User: How can a nanobody grip a patch that mixes charged helices with exposed backbone and tyrosine rings? The target is a response regulator receiver domain-containing protein from Algoriphagus.

Target: MKIKLLIIDDDKVSLLIAEKFLIVSGIKKIVQEILIFNKPIDALKLLFAAEDNDEMCQLWILLDINMPKISGWDFLNRVESVDLKKDVKVIMLTSSISEEDKNRAASYNSVYGYISKPLDMDKCNEIKQIILNSENGI

Starting nanobody: DVQLQESGGGLVQAGGSLRLSCAASGSVDSFFTMGWWRQAPGKEREFVARIFVGGRTDLADSVKGRFTISIDSAENTLALQMNRLKPEDTAVYYCFAQLGSSYWGQGTQVTVSS

Predicted starting complex, target first:
């Protein structure tokens, strides 16, 4: 199974930091591709693209909540409102520490983790564990 | 640091039932996920069940219909109800909890005799 990791955050500095920590953590041993999006609309365009020529492709998304125009919540609602023909799983990577946001994230079937910014090596290792321990994330 | 302590393991006849409990030093409602993994002798640790904050559950195919996972907020425990036990369910069962990091218990032995 091919795994692609998308990182979606409107803060370009957060994206660069996350990518660097994840690469140093050795996540490329688990995922084949890391894609960075500072505009969630561009990630939605990728997800809604008509087809993928690979046999099986699992998409993991590190998703920020607070983004202008299309929030992390708006993103999740769009992803879960349609049959994407893709296996999509989400880990929240966000500054929010509220119980309300944690509980809301858990109500989405696509969400498998909730991790606070900033990333560090322990949090990168947790992301790898979530991916490895999913039903399809060998 | 978070401490997890399993209890309720033991020896049981095939077809029987056991209930495992996991006590946490912090609130069980504070984690994003809690759950159970198991390891049989000579095998790799395998996923059994998890429960997300808010109550959504996810179970391994091998235990669906037989095992139920729940949180008791009043007693501050995670539980695994295991029914219709089979010899292949024999393993050490580990509690885990996740929020940012993974925390693991010491394990409790479950032995199912034929």
């Amino acid at each position: 199974m091919k795994i692609k990791l998308l990182i979606i955050d409107d803060d370009k500095v957060s994206l660069l930091i996350a990518e660097k920590f994840l690469i140093v953590s050795g996540i490329k041993k688990i995922v084949q591709e890391i894609l960075i999006f500072n505009k969630p609309i561009d990630a939605l365009k990728l997800l809604f693209a008509a087809e993928d020529n690979d046999e099986m492709c699992q998409l993991w998304i590190l998703l920020d909540i607070n983004m202008p125009k299309i929030s992390g919540w708006d993103f999740l609602n769009r992803v879960e409102s349609v049959d994407l023909k893709k296996d999509v799983k989400v880990i929240m990577l966000t500054s929010s520490i509220s119980e309300e946001d944690k509980n809301r994230a858990a109500s989405y079937n696509s969400v498998y983790g909730y991790i606070s910014k900033p990333l560090d090596m322990d949090k990168c290792n947790e992301i790898k564990q979530i991916i490895l321990n999913s039903e399809n994330g060998i | 640091d978070v401490q997890l302590q399993e209890s309720g393991g033991g020896l049981v006849q095939a077809g029987g039932s056991l209930r495992l409990s996991c006590a946490a030093s912090g609130s069980v409602d504070s984690f994003f996920t809690m759950g159970w993994w198991r390891q049989a002798p000579g095998k790799e640790r395998e996923f059994v069940a998890r429960i997300f904050v808010g109550g959504r559950t996810d179970l391994a195919d091998s235990v669906k219909g037989r095992f139920t996972i729940s949180i008791d907020s009043a007693e501050n425990t995670l539980a695994l109800q295991m029914n219709r036990l089979k010899p292949e369910d024999t393993a050490v069962y580990y509690c885990f909890a996740q929020l940012g990091s993974s925390y693991w218990g010491q394990g409790t032995q479950v032995t199912v005799s034929s």

Reply: Such a patch calls for covering nonpolar surface while finding partners for the polar groups that lose their water. Everything said here about structures and binding comes from computational prediction, not from laboratory tests. Residues are numbered sequentially along each chain, without an antibody numbering scheme, and each mutant is compared with its parent, the best design up to that point.

User: The binder's Asp58, in CDR2, only grazes target Tyr112. Does Asp58Tyr sacrifice binding strength?

Reply: Yes, predicted strength falls sharply, and the mutant has no reliable docked arrangement. A bulky ring may fit poorly where a small acid sat.

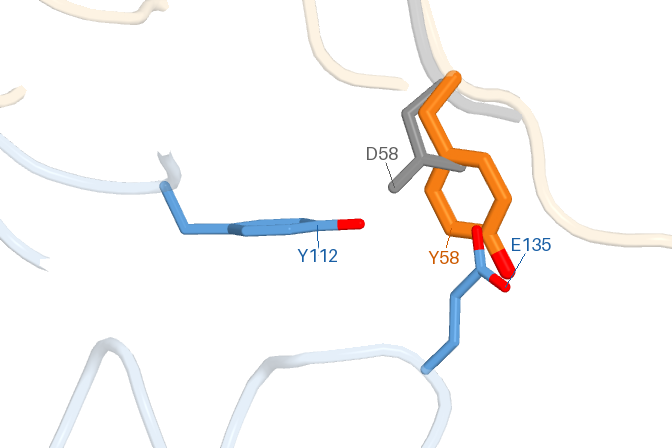
Asp58Tyr overlaid on the parent's pose near target Tyr112 and Glu135, with the old side chain gray, the new one orange and target residues blue. The close-ups each come from a single predicted structure, whose polar contacts are dashed; only those that persist from model to model count as bonds in the text.

User: The binder's Thr33, in CDR1, also brushes target Tyr112. Statement: Thr33Ala would impair recognition of the target. True?

Reply: Not true; recognition is predicted to improve, and this mutant becomes the parent. Ala33 makes no lasting target contact, but the binder's Gln98 gains a hydrogen bond to the backbone of target Tyr112. Trimming the branched threonine may let neighboring groups settle closer.

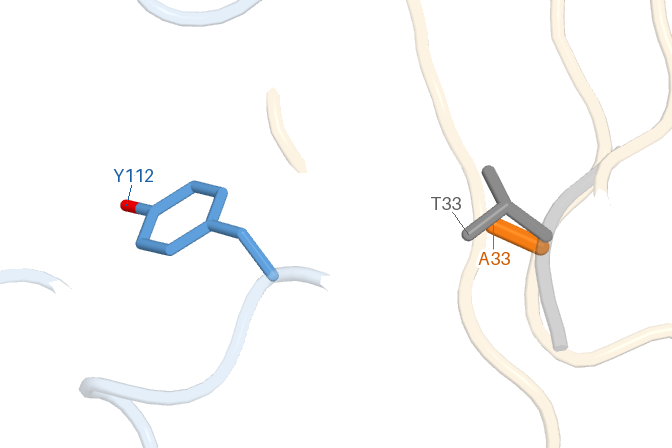
Thr33Ala beside target Tyr112.

User: Next door, the binder's Phe32 lies against target Lys102, Ala106, Tyr112, Gly113 and Tyr114. Tell me whether Phe32Leu leaves binding better or worse than the parent's.

Reply: Much worse in the prediction, with no dependable pose. Leucine is still hydrophobic, but probably cannot cover this patch as a broad, flat ring does.

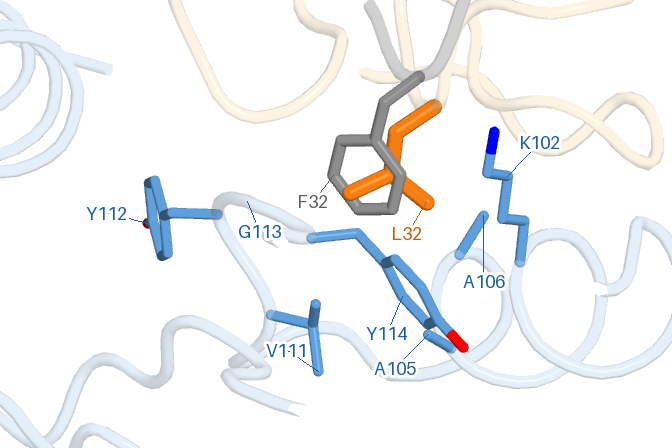
Phe32Leu with target Lys102, Ala105, Ala106, Val111, Tyr112, Gly113 and Tyr114.

User: In CDR3, the binder's Ser101 makes slight contact with target Glu126. Should Ser101Arg be considered a gain-of-binding variant?

Reply: No, the predicted effect is about neutral, so the parent stays. Arg101 merely skims target Asp122 and Glu126. Opposite charges are nearby, but no salt bridge forms, perhaps because these groups remain well solvated.

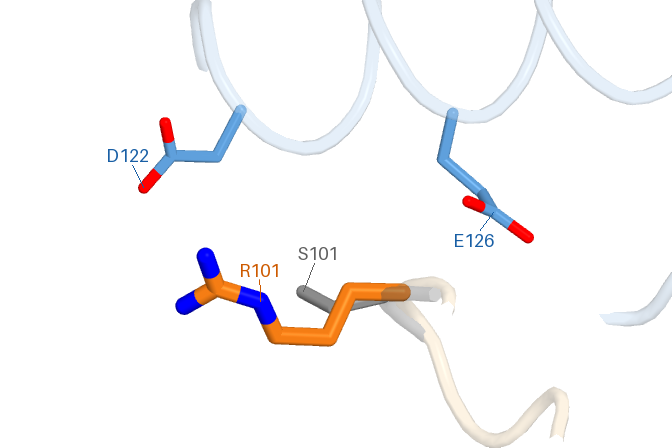
Ser101Arg near target Asp122 and Glu126.

User: Back to the binder's Asp58 and its glancing contact with target Tyr112. Is Asp58Glu better, worse or the same as the parent for binding?

Reply: Better, as modelled, so the parent now carries Thr33Ala+Asp58Glu. Glu58 hydrogen-bonds to target Tyr112 and rests against it. The extra methylene likely brings the same carboxylate within reach, without the bulk of the tyrosine tried earlier.

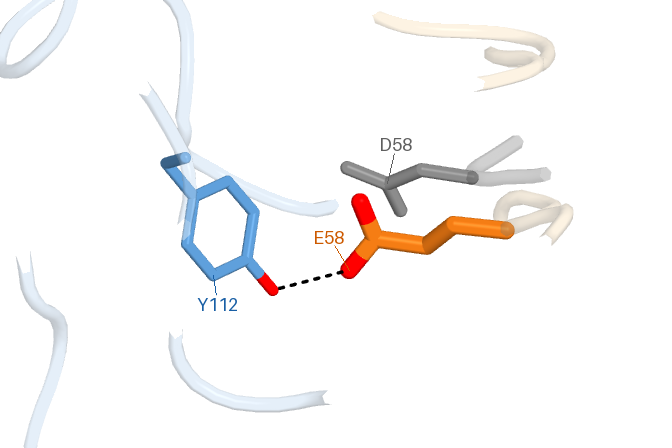
Asp58Glu beside target Tyr112.

User: The binder's Gln98, in CDR3, hydrogen-bonds to the backbone of target Tyr112 and leans on Ile130. True or false: Gln98Arg would cost some binding.

Reply: True, a large loss is predicted. Yet Arg98 keeps both the backbone bond and the Ile130 contact, so the contacts do not explain the drop.

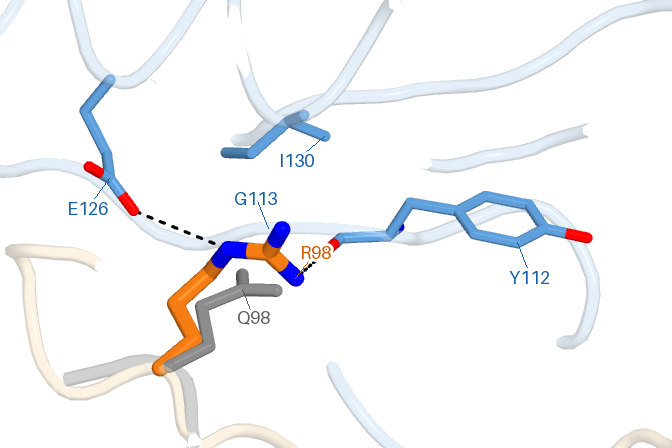
Gln98Arg with target Tyr112, Gly113, Glu126 and Ile130.

User: In the current parent, the binder's Arg50 in CDR2 rests against target Tyr112. Does Arg50Ser sacrifice binding strength?

Reply: Yes, a great deal of predicted strength is lost, and no convincing complex emerges. Arginine offers a long chain and a flat, charged tip that suit an aromatic neighbor; serine is probably too short to substitute.

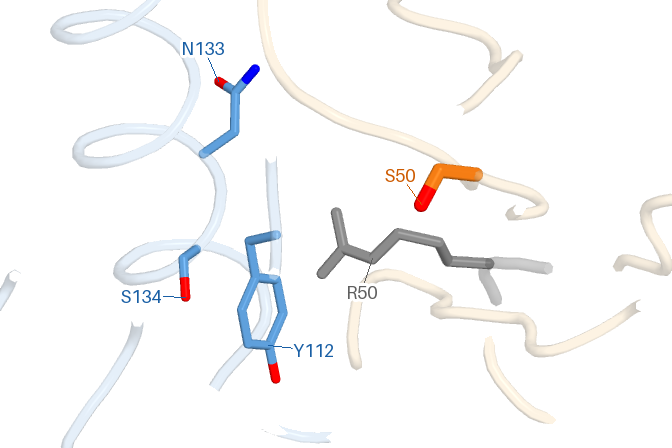
Arg50Ser near target Tyr112, Asn133 and Ser134.

User: Consider the binder's Gln98 again, touching the target's Tyr112 backbone and Ile130. Statement: Gln98His would impair recognition. True?

Reply: True, modelled recognition is impaired, though less than with arginine. His98 hydrogen-bonds to the target's Tyr114 backbone and to Glu126, and packs against Glu126 and Ile130, while the binder's Phe32 picks up target Ala105. The Tyr112 bond is gone, however, and the new contacts apparently do not make up for glutamine's fit.

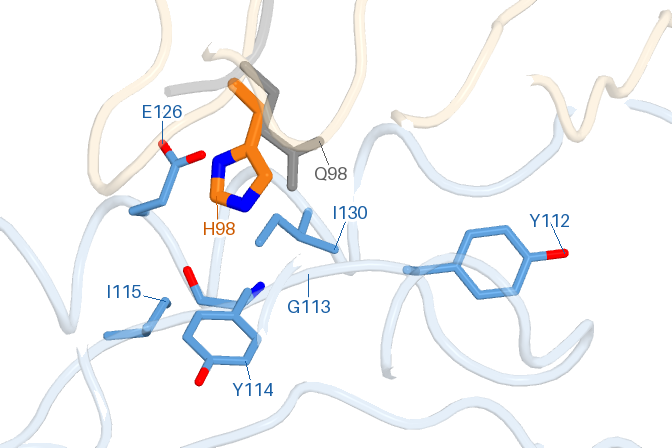
Gln98His with target Tyr112, Gly113, Tyr114, Ile115, Glu126 and Ile130.

User: The binder's Phe32 still covers target Lys102, Ala106 and Tyr112 through Tyr114. Does Phe32Gly leave binding better or worse than the parent's?

Reply: Far worse by prediction, and the nanobody finds no trustworthy placement. Glycine removes the whole side chain, presumably leaving the patch uncovered and the loop floppier.

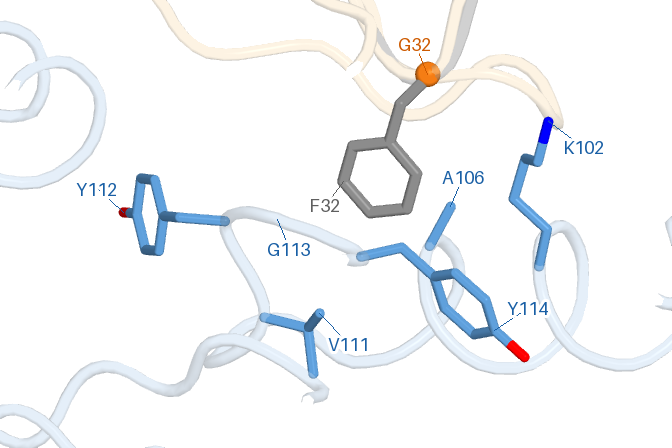
Phe32Gly overlaid on the parent's pose, with target Lys102, Ala106, Val111, Tyr112, Gly113 and Tyr114.

User: Take the binder's Arg50, lying on target Tyr112. Should Arg50His be considered a gain-of-binding variant?

Reply: No, it is predicted to lose binding heavily, with the docking left uncertain. Histidine is flat but shorter and mostly uncharged. Together with serine, it suggests that arginine's reach, its charge or both matter here.

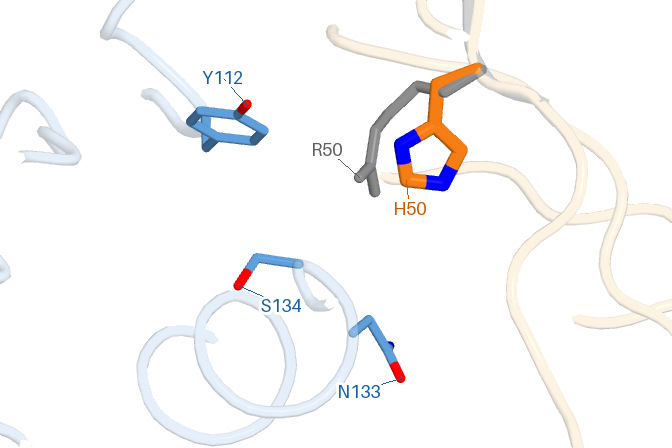
Arg50His overlaid on the parent's pose near target Tyr112, Asn133 and Ser134.

User: The binder's Gly100, in CDR3, hardly contacts target Glu126. Is Gly100Leu better, worse or the same as the parent?

Reply: Much worse for predicted binding, and no pose can be assigned with confidence. One possibility is that a branched hydrocarbon suits these polar surroundings badly, since it offers them no hydrogen bonds.

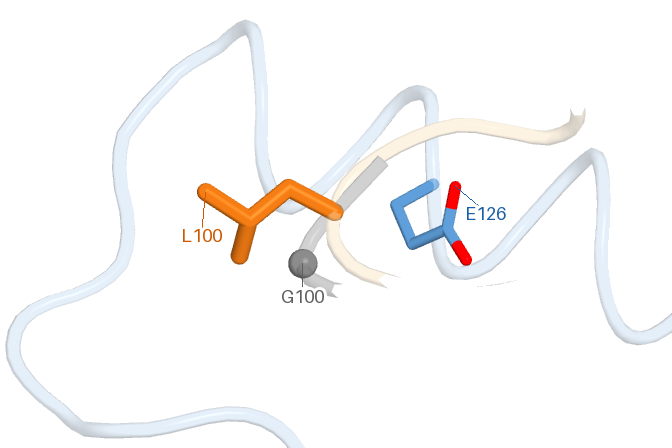
Gly100Leu near target Glu126.

User: The binder's Ser102, also in CDR3, hydrogen-bonds to target Glu126 through both backbone and side chain. True or false: Ser102Lys would cost some binding.

Reply: True, the computed loss is large. The new lysine loses both bonds and only brushes target Asn133. The binder's Arg50 also comes off target Tyr112, and its Gln98 off Ile130. Serine probably holds the carboxylate at a short range that lysine cannot match, despite its complementary charge.

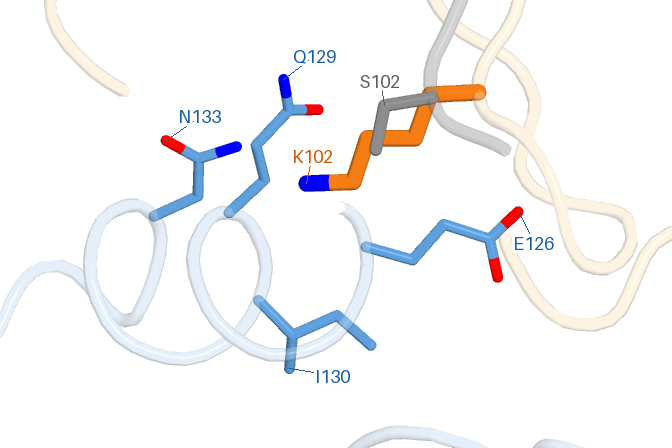
The binder's Ser102Lys with target Glu126, Gln129, Ile130 and Asn133.

User: With Glu58 now in the parent, the binder's Phe32 still contacts target Lys102, Ala106 and Tyr112 through Tyr114. Does Phe32Leu sacrifice binding strength in this background?

Reply: Yes, predicted strength again drops steeply, without a credible pose. The added bond from Glu58 seemingly cannot compensate for the missing ring.

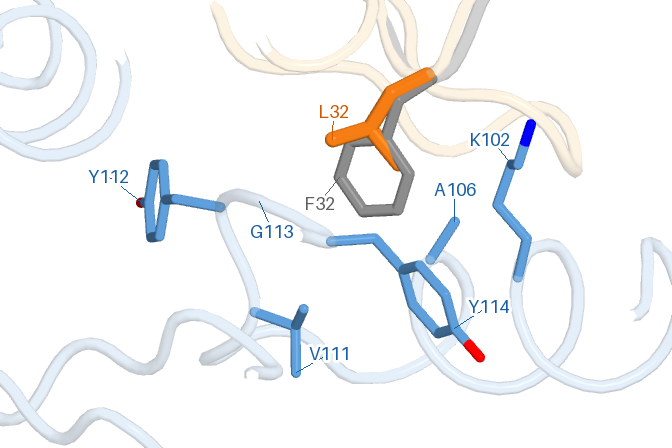
Phe32Leu overlaid on the parent's pose, with target Lys102, Ala106, Val111, Tyr112, Gly113 and Tyr114.

User: The binder's Gln98 spans the target's Tyr112 backbone and Ile130. Statement: Gln98Ala would impair recognition. True?

Reply: True, and severely so in the prediction. Ala98 gives up both contacts and just grazes target Glu126. The binder's Ser102 loses its two bonds to Glu126, which pairs instead with the backbones of binder Gly100 and Ser101, while Phe32 adds target Ala105. This rearrangement suggests that glutamine also helps position CDR3.

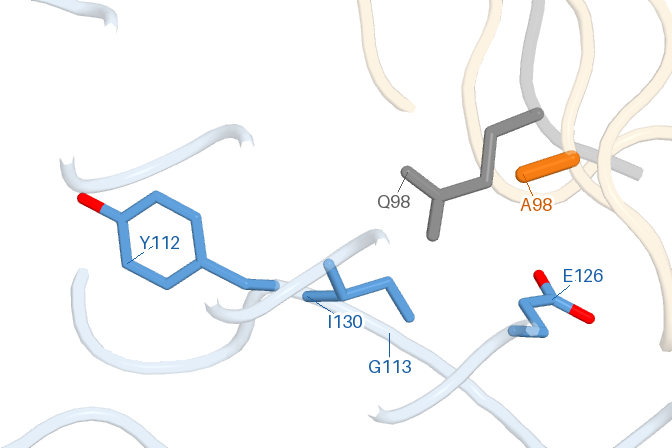
Gln98Ala with target Tyr112, Gly113, Glu126 and Ile130.

User: Return to the binder's Gly100, at the fringe of target Glu126. Tell me whether Gly100Asn leaves binding better or worse than the parent's.

Reply: Better, according to the prediction, and the parent becomes Thr33Ala+Asp58Glu+Gly100Asn. Asn100 hydrogen-bonds to both the backbone and side chain of target Ser116 and lies against Lys123. Elsewhere, the binder's Asp29 gains a backbone bond to target Lys102 and Phe32 reaches Ala105, although Gln98 leaves Ile130. Asparagine resembles leucine in shape, so its ability to hydrogen-bond is the likely difference.

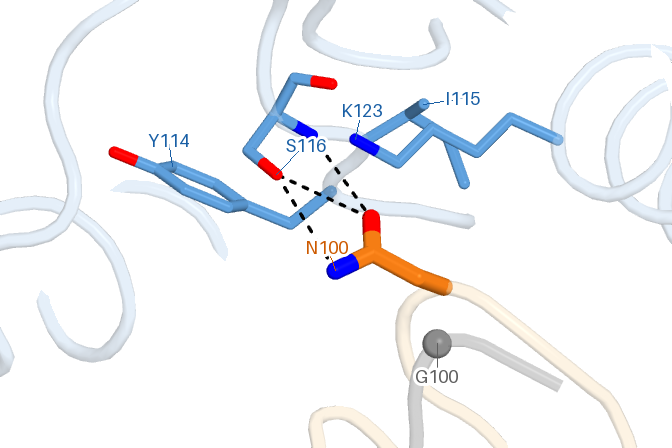
Gly100Asn with target Tyr114, Ile115, Ser116 and Lys123.

User: The binder's Ser102 retains its two bonds to target Glu126. Should Ser102Asn be considered a gain-of-binding variant?

Reply: No, it loses a lot of predicted binding. Asn102 lets go of Glu126 and only skims target Gln129 and Asn133. The binder's Asp29 also loses its bond to target Lys102, and Phe32 loses Ala105 and Val111. As with lysine, a larger polar group seems unable to reproduce serine's compact grip.

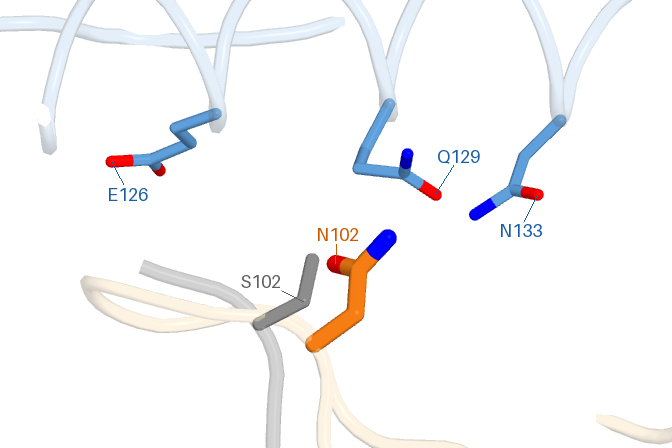
The binder's Ser102Asn with target Glu126, Gln129 and Asn133.

User: In this parent, the binder's Gln98 keeps its bond to the backbone of target Tyr112. Is Gln98Asn better, worse or the same for binding?

Reply: Far worse, as computed. Asn98 bonds to target Glu126 instead, probably because the shorter amide cannot reach Tyr112. That bond cannot be the whole story, since arginine kept it and also fared badly; length and neutrality may both count.

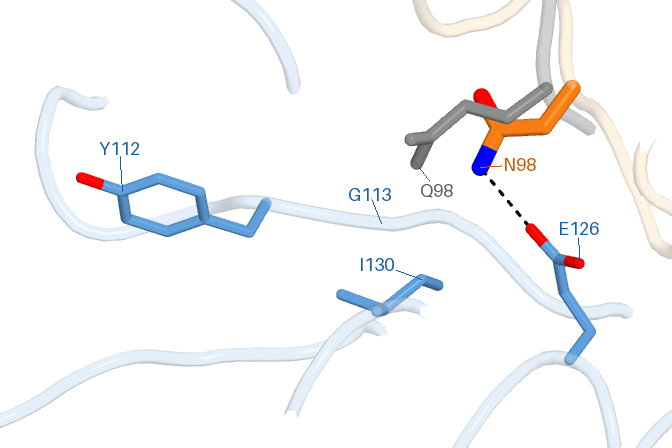
Gln98Asn with target Tyr112, Gly113, Glu126 and Ile130.

User: The binder's Asp29, in CDR1, hydrogen-bonds through its backbone to target Lys102. True or false: Asp29Ile would cost some binding.

Reply: False; predicted binding is about the same, and the parent is kept. Ile29 makes the same backbone bond, which likely explains why the side chain matters little.

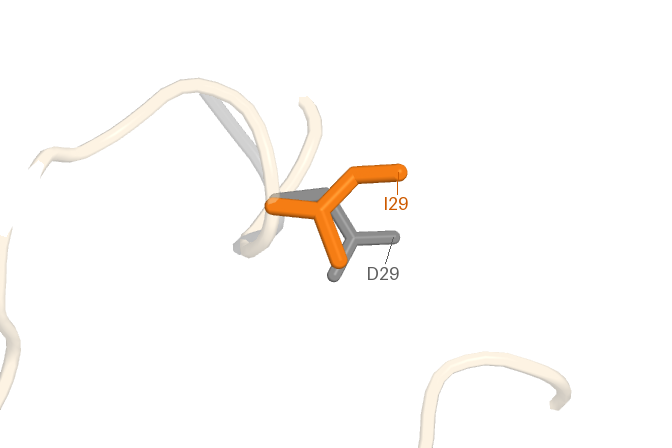
Asp29Ile, with no target residue close enough to be drawn.

User: Which design comes out best overall?

Reply: Thr33Ala+Asp58Glu+Gly100Asn, which is predicted to bind far better than the starting nanobody and has a confidently modelled interface.

Final sequence: DVQLQESGGGLVQAGGSLRLSCAASGSVDSFFAMGWWRQAPGKEREFVARIFVGGRTELADSVKGRFTISIDSAENTLALQMNRLKPEDTAVYYCFAQLNSSYWGQGTQVTVSS

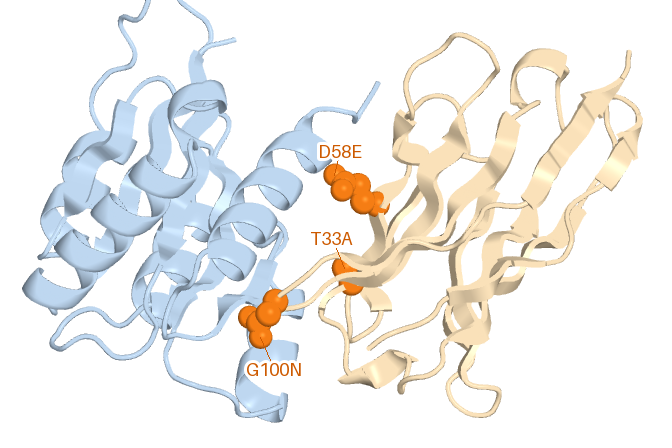
The final complex, with the target pale blue, the binder pale orange and side chains that differ from the start as orange spheres.

User: What does this target want from a binder?

Reply: The predictions favor an aromatic ring at binder position 32, where phenylalanine covers target Lys102, Ala105, Ala106 and Val111 through Tyr114. Around target Tyr112, they favor a small alanine at binder position 33, arginine at 50, glutamate's reach at 58 and glutamine at 98. Further along CDR3, they favor asparagine at 100 to pair with target Ser116, and compact serine at 102 to hold target Glu126.

The binder's Arg56 also bonds to the backbone of target Ala106, Tyr108, Asn109 and Val111. Its Ser30, Trp37, Phe52 and Val53 add further contacts, but none of these five was varied. Binder positions 29 and 101 each tolerate the one replacement tried.

The predictions argue against shrinking binder Phe32 or Arg50, placing tyrosine at 58 or leucine at 100, enlarging Ser102, or exchanging Gln98 for arginine, histidine, alanine or asparagine. On this surface, a side chain's length and hydrogen-bond geometry appear to count for more than simply putting a positive charge near an acid.